# Fitting a two-helix minibinder to a Patulibacter SCP2 domain

A single tyrosine stands out among the aliphatic and charged side chains at this site on an SCP2 domain-containing protein from Patulibacter. Facing it is a 65-residue minibinder, made of two helices joined by a loop. Every structure and binding effect described here comes from computation, not experiment.

The target: MPEPFRSPEELREVIDRLLAAMLRDELLIPRFAHYRVSHELRVTDTDQVLQARSLPPGSAVSGEWHWPETREQRWPVAVRFAMSADVMNRYLHGREPLVLAVARRRIRVSGDVKAALGIIPLRERTTELYEQLVATDYPHLAL

The starting binder: SEDDAKEDIEIIKELIEMLEELKKQVEKMLKDGEISKEEYEKQIKKIKTQMEILKELLKRLKKKA

In silico complex, binder last:
């Protein structure tokens, strides 16, 4: 259903592990704090919703995320993205440039599009961490 | 449709503005030592390529509108 992920549960597991690795990464920790992430991602195949945000400067951790199941659980976010699980995998591999994906309607964006600038300084290192995770534990997600 | 093209024009304009801001951000990152000159040049090349594509798409959409 959420191909190339084997299940909605696997998709969540992979993303949870990626975000945990990002929040432990020496390069990404200060970038989360400085560039102010505030975004939502909806997986159109499963309607799973991920929200991620930077925490205030001086916090013990630089960011947090969760998977709200109801509208009441959702945080306010600056920008929202919607994409299929396949497009998300390509994006995480760095094979789907965000700007072109939006222009080509492979990723839908709403809200404050300029807030997407907060994601861009994270991208290259995030791709490295994602590809390490995939190669080690999820070879079926490799491209 | 004409309404779809009009919405796409606004999205493409917004993406072009975002790329202009990204160029400034990347320059600041180089100046602050956050990225190498090699990484800066790689990012600028990507931005230029994306900008060219968006400007061509915008031109085509304006002909339809």
């Amino acid at each position: 259903m959420p191909e190339p992920f084997r299940s909605p549960e696997e998709l969540r597991e992979v993303i949870d592990r990626l975000l945990a690795a990002m929040l432990r990464d020496e390069l990404l920790i200060p970038r989360f704090a400085h560039y102010r992430v505030s975004h939502e991602l909806r997986v159109t195949d499963t309607d799973q919703v991920l929200q991620a945000r930077s925490l205030p400067p001086g916090s013990a951790v630089s960011g947090e995320w969760h998977w709200p199941e109801t509208r009441e659980q959702r945080w306010p976010v600056a920008v929202r993205f919607a994409m299929s699980a396949d497009v998300m995998n390509r994006y995480l591999h760095g094979r789907e440039p965000l700007v072109l994906a939006v222009a080509r309607r492979r990723i839908r964006v709403s809200g404050d599009v300029k807030a997407a600038l907060g994601i861009i300084p994270l991208r290259e290192r995030t791709t490295e961490l994602y590809e390490q995770l995939v190669a080690t534990d999820y070879p079926h997600l490799a491209l | 449709s004409e309404d779809d093209a009009k919405e796409d024009i606004e999205i493409i304009k917004e993406l072009i503005e975002m790329l202009e801001e990204l160029k400034k951000q990347v320059e600041k990152m180089l100046k602050d030592g956050e990225i190498s000159k090699e990484e800066y040049e790689k990012q600028i090349k990507k931005i230029k390529t994306q900008m060219e594509i968006l400007k061509e798409l915008l031109k085509r959409l304006k002909k339809k509108a």

Each design mutates one binder residue in the best design so far, and the contacts listed for that residue are on the target.

## 1. Ile12Tyr

The binder's Ile12, in helix 1, grazes the target's Ala103. Is Ile12Tyr expected to keep, gain or lose binding?

It is likely to lose a great deal. Tyrosine lies against Ala103 and hydrogen-bonds to its backbone, but the binder's distant Glu34 loses its salt bridge to the target's Arg31. The bulky ring may shift the whole binder.

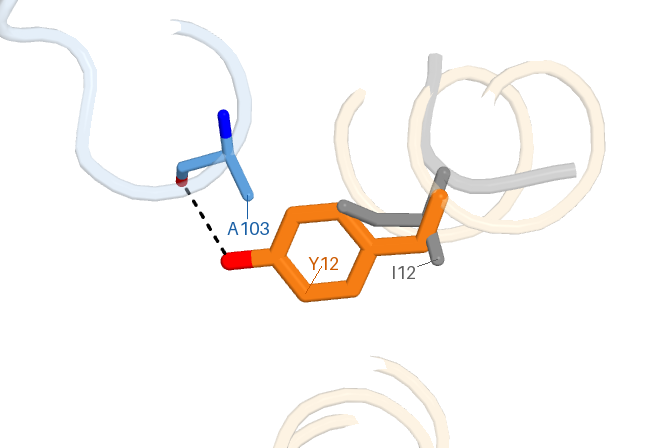
Ile12Tyr beside Ala103, with the old side chain gray, the new one orange and target residues blue. Here and below, any dashes link polar atoms that lie close in one sampled model; the text goes by what most predictions agree on, which may be fewer bonds.

## 2. Ile11Leu

Next door, Ile11 only brushes the target's Val102. Is Ile11Leu predicted to strengthen or weaken binding?

It is predicted to strengthen it. Leucine settles properly against Val102, probably because branching farther from the backbone suits this spot. Ile11Leu is carried forward.

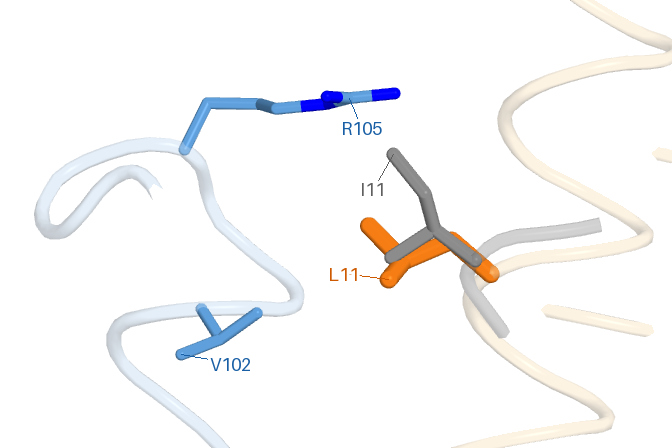
Ile11Leu with the target's Val102 and Arg105.

## 3. Leu54Ala

In helix 2, Leu54 lightly touches the target's Val99, Leu100 and Ala103. What does Leu54Ala do to predicted affinity?

It lowers it sharply, and the binder can no longer be placed reliably. Despite its light contacts, leucine may fill space that supports both the fold and the interface.

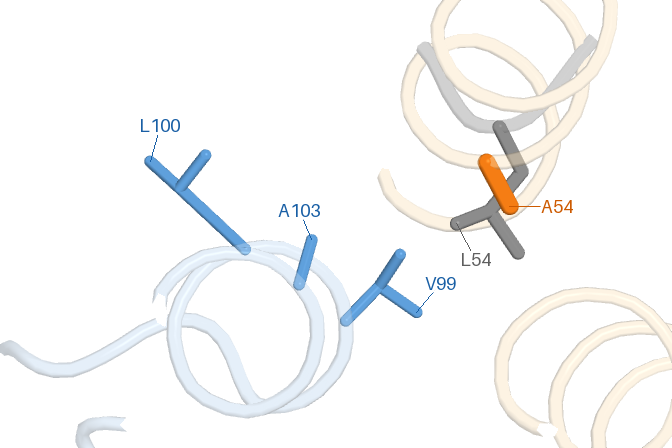
Leu54Ala with the target's Val99, Leu100 and Ala103.

## 4. Met18Gln

Met18, midway along helix 1, rests on the target's Val113, Ala116 and Leu117. Would Met18Gln bind more weakly or more strongly than the best design so far?

Far more weakly, the prediction says, with no dependable binding arrangement. A polar amide is probably costly to bury in this hydrophobic patch.

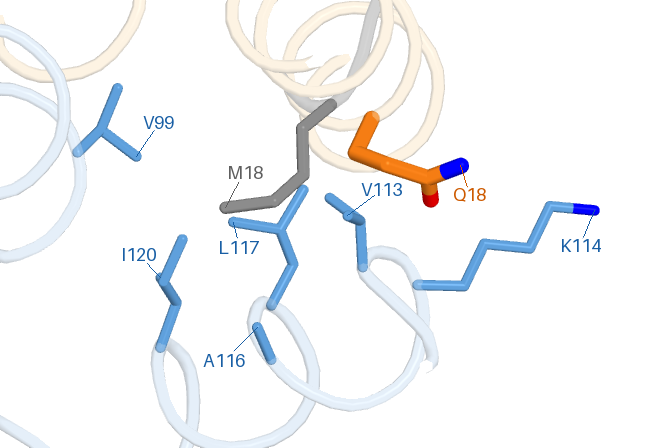
Met18Gln near the target's Val113, Ala116 and Leu117.

## 5. Met18Phe

With methionine still against those residues, is Met18Phe expected to keep, gain or lose binding?

It is likely to gain. The ring leaves Val113, keeps Ala116 and Leu117, and reaches Val99 and Ile120, apparently filling the space between the target's helices. The binder's Gln25 also trades its Pro121 contact for a hydrogen bond to the Leu117 backbone. Met18Phe joins Ile11Leu.

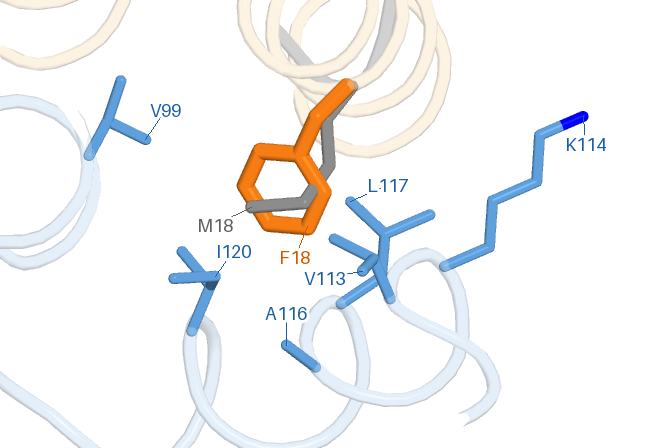
Met18Phe among the target's Val99, Ala116, Leu117 and Ile120.

## 6. Glu34Gln

From the loop, Glu34 nestles against the target's Arg31 and Tyr35, hydrogen-bonding to both and forming a salt bridge with the arginine. Is Glu34Gln predicted to strengthen or weaken binding?

It is predicted to weaken it. Only the Tyr35 hydrogen bond survives. Since glutamine has nearly the same shape, the missing charge is the likely cause.

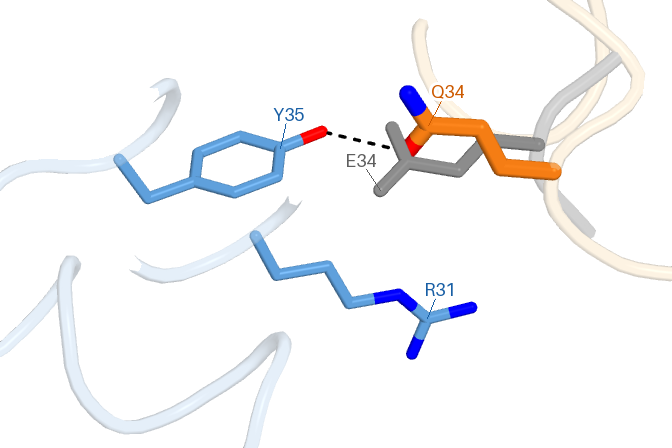
Glu34Gln with the target's Arg31 and Tyr35.

## 7. Lys42Ala

Lys42, in helix 2, forms a salt bridge with the target's Glu124. What does Lys42Ala do to predicted affinity?

Nothing meaningful, so lysine stays. Alanine makes no lasting contact, and Glu34 sits less snugly against Arg31. The lost bridge may be worth little because water competes for both charges.

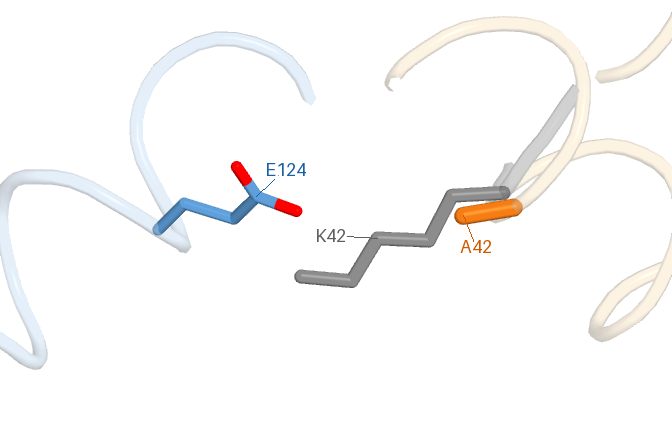
Lys42Ala opposite the target's Glu124.

## 8. Ile35Met

The binder's Ile35, in the loop, skims the target's Arg31. Would Ile35Met be expected to bind more weakly or more strongly?

More weakly, most likely. Methionine skims Arg31 too, but the binder's Phe18, Gln25 and Glu34 each lose a contact, while Leu54 gains one. The stiffer isoleucine may help hold the loop in position.

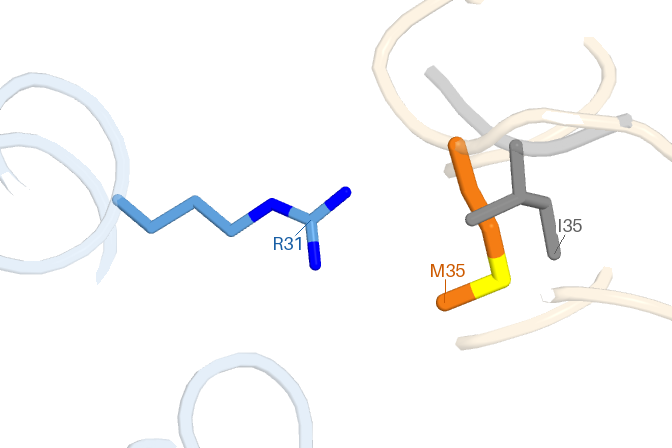
Ile35Met beside the target's Arg31.

## 9. Glu21Leu

Glu21, in helix 1, leans on the target's Leu117. Is Glu21Leu expected to keep, gain or lose binding?

It is likely to keep it, and glutamate stays. Leucine touches both Lys114 and Leu117, while the binder's Gln25 slips off Tyr35. Extra hydrophobic surface seems to add little here.

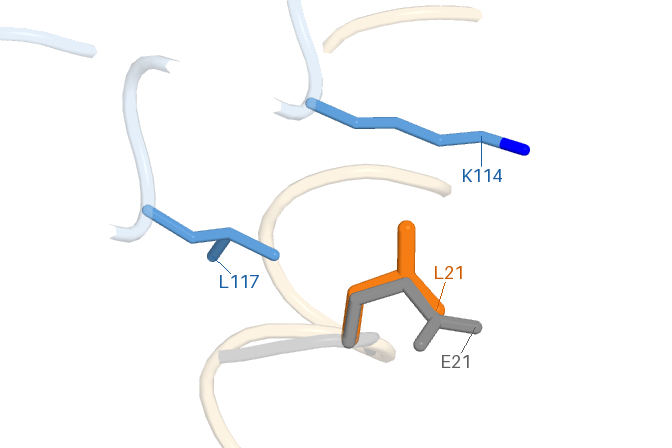
Glu21Leu with the target's Lys114 and Leu117.

## 10. Lys46Tyr

Lys46, in helix 2, has no persistent contact with the target. Is Lys46Tyr predicted to strengthen or weaken binding?

It is predicted to weaken it severely, leaving the binder's placement uncertain. No lost lysine contact explains this, though a rigid ring might crowd the nearby surface.

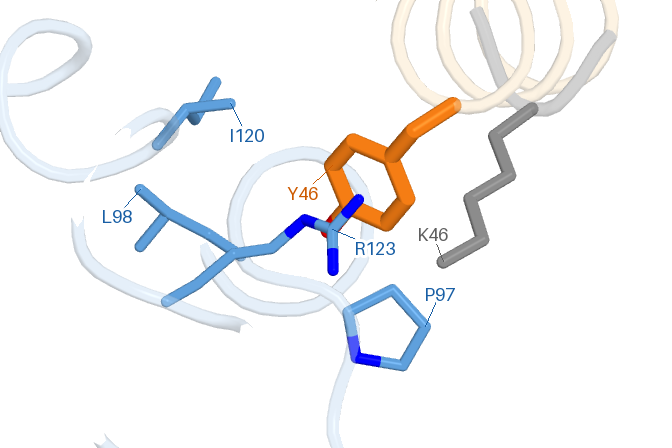
Lys46Tyr near the target's Pro97, Leu98, Ile120 and Arg123.

## 11. Leu19Gln

Leu19, in helix 1, sits against the target's Val99. What does Leu19Gln do to predicted affinity?

It lowers it. Glutamine still reaches Val99, so the local contacts offer no explanation. Farther away, Glu34 loses its salt bridge and close fit with Arg31, which may account for the drop.

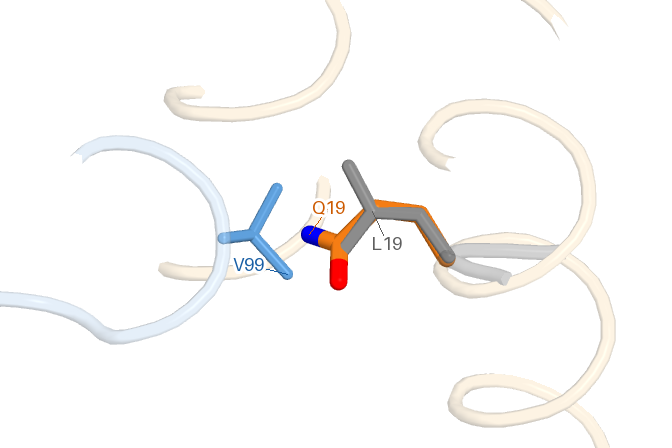
Leu19Gln beside the target's Val99.

## 12. Ile53Thr

Ile53, in helix 2, meets the target's Leu100. Would Ile53Thr be expected to bind more weakly or more strongly?

Probably neither, and isoleucine is retained. Threonine keeps the Leu100 contact, suggesting that a smaller branched side chain is enough.

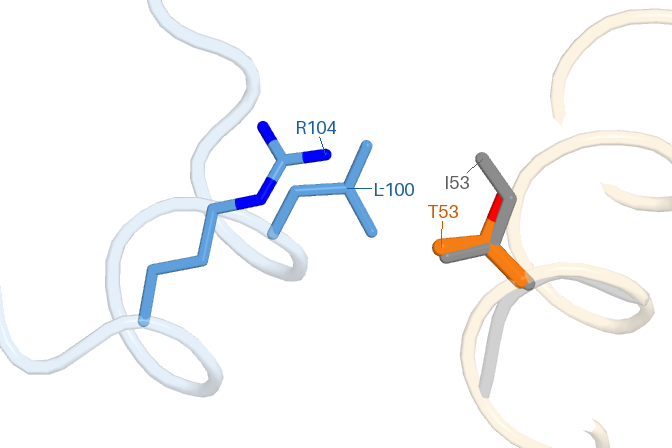
Ile53Thr with the target's Leu100 and Arg104.

## 13. Ile12Leu

In the best design so far, Ile12 lies against the target's Ala103. Is Ile12Leu expected to keep, gain or lose binding?

It is likely to keep it, so Ile12 stays. Leucine touches Ala103 only faintly. Considering the tyrosine result, avoiding bulk here seems more important than close contact.

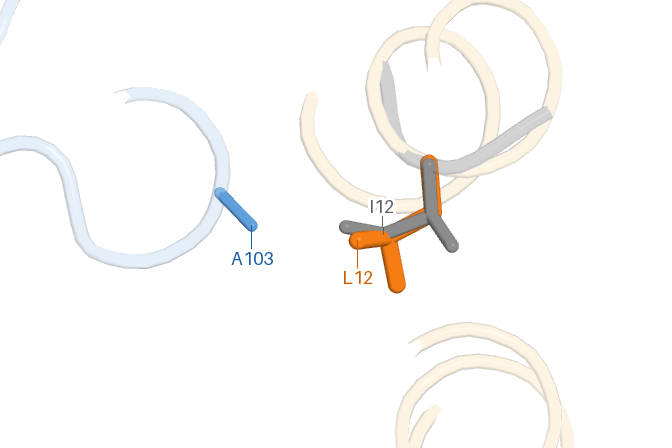
Ile12Leu beside the target's Ala103.

## 14. Phe18Ile

Phe18 spans the target's Val99, Ala116, Leu117 and Ile120. Is Phe18Ile predicted to strengthen or weaken binding?

It is predicted to weaken it. Isoleucine reaches only Val113, and the binder's Gln25 loses its hydrogen bond to Leu117. Being hydrophobic is apparently not enough without the ring's reach.

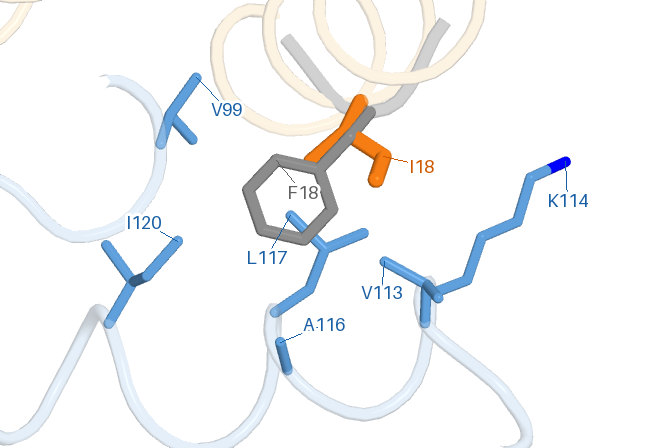
Phe18Ile near the target's Val99, Val113, Ala116, Leu117 and Ile120.

## 15. Asp8Arg

Early in helix 1, Asp8 forms a salt bridge with the target's Arg105. What does Asp8Arg do to predicted affinity?

It holds steady, and aspartate remains. The new arginine lies along Arg105 despite their like charges and hydrogen-bonds to the Ala103 backbone. The binder's Asp4 takes over the salt bridge, which probably compensates.

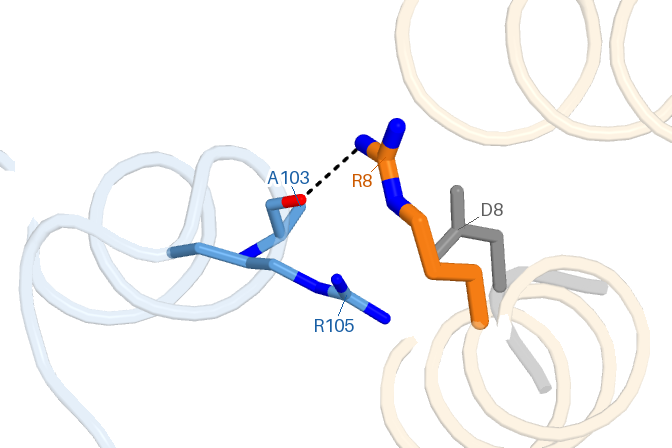
Asp8Arg with the target's Ala103 and Arg105.

## 16. Glu34Lys

Glu34 holds the target's Arg31 and Tyr35 through its salt bridge and hydrogen bonds. Would Glu34Lys be expected to bind more weakly or more strongly?

Far more weakly, most likely. Lysine keeps only a glancing contact with Arg31, and the binder's Gln25 leaves Tyr35. Reversing the charge costs more than removing it, consistent with repulsion from the arginine.

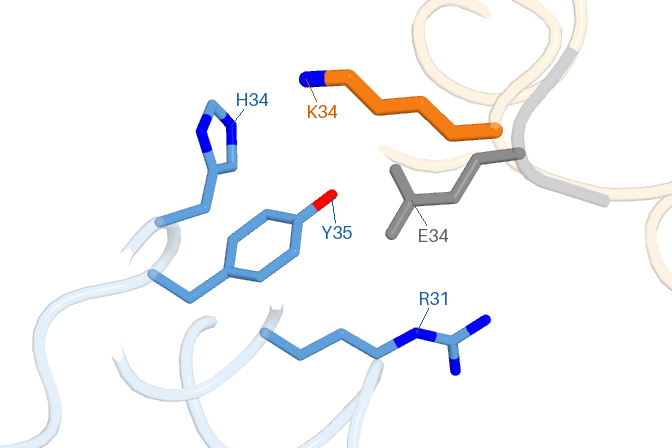
Glu34Lys near the target's Arg31, His34 and Tyr35.

## 17. Leu11Trp

Leu11 rests against the target's Val102 and Arg105. Is Leu11Trp expected to keep, gain or lose binding?

It is likely to lose heavily. Tryptophan keeps Val102 and reaches Val109 but gives up Arg105. The ring may be too large for a spot that leucine fits.

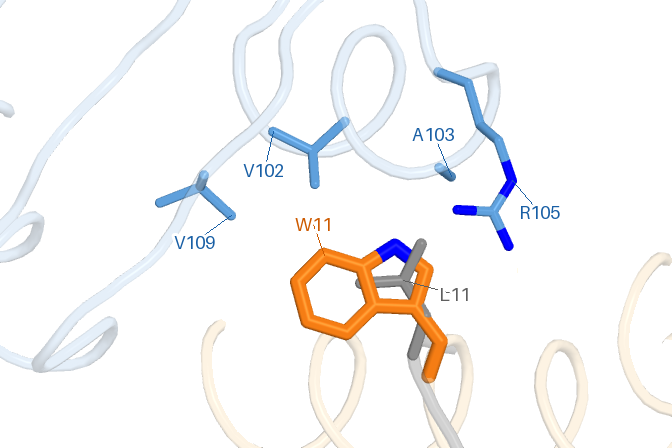
Leu11Trp among the target's Val102, Ala103, Arg105 and Val109.

## 18. Leu19Glu

Leu19 still touches the target's Val99. Is Leu19Glu predicted to strengthen or weaken binding?

Neither: predicted binding stays about the same, and leucine is kept. Glutamate preserves the Val99 contact. Polarity alone therefore cannot explain glutamine's loss, although only glutamine disturbs the distant Arg31 salt bridge.

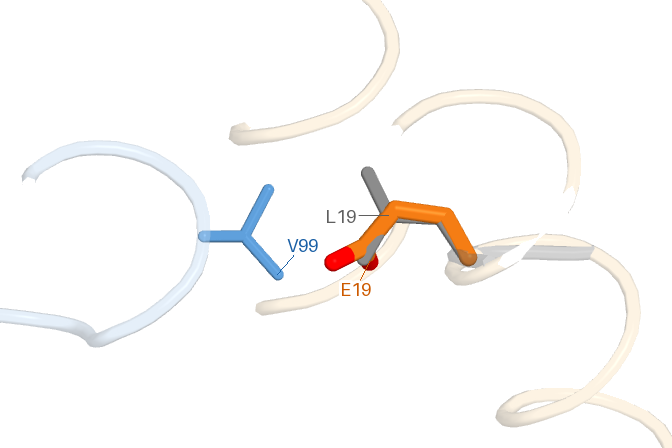
Leu19Glu beside the target's Val99.

## What this target wants

The best design overall is Ile11Leu + Met18Phe. It is predicted to bind far better than the starting binder, with a confidently modelled interface.

Its sequence: SEDDAKEDIELIKELIEFLEELKKQVEKMLKDGEISKEEYEKQIKKIKTQMEILKELLKRLKKKA

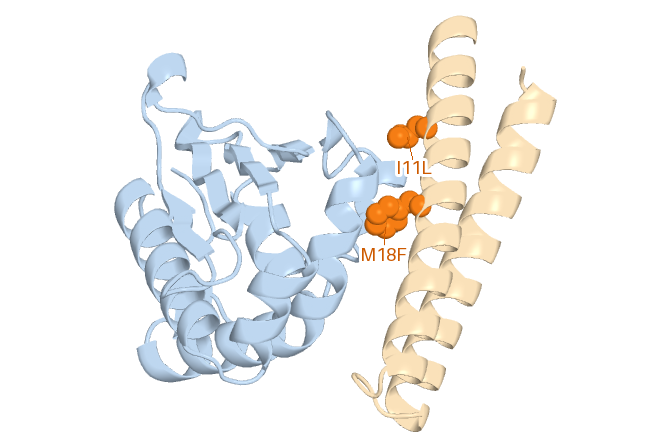
The final complex, with the target pale blue, the binder pale orange and the side chains that differ from the start as orange spheres.

The predictions favor a well-fitted hydrophobic center. Binder position 18 does best with phenylalanine, spanning the target's Val99, Ala116, Leu117 and Ile120, while position 11 prefers leucine against Val102. Leu54 appears to need its bulk. The binder's Leu15 and Leu22 also line this surface but are untested.

In the loop, the predictions favor a negative charge at position 34, facing the target's Arg31 and Tyr35, with isoleucine beside it at 35. Binder positions 8, 21, 42 and 53 each tolerate a substitution, and position 19 accepts glutamate but not glutamine.

The changes predicted to hurt most are tryptophan at 11, tyrosine at 12 or 46, glutamine at 18, lysine at 34 and alanine at 54.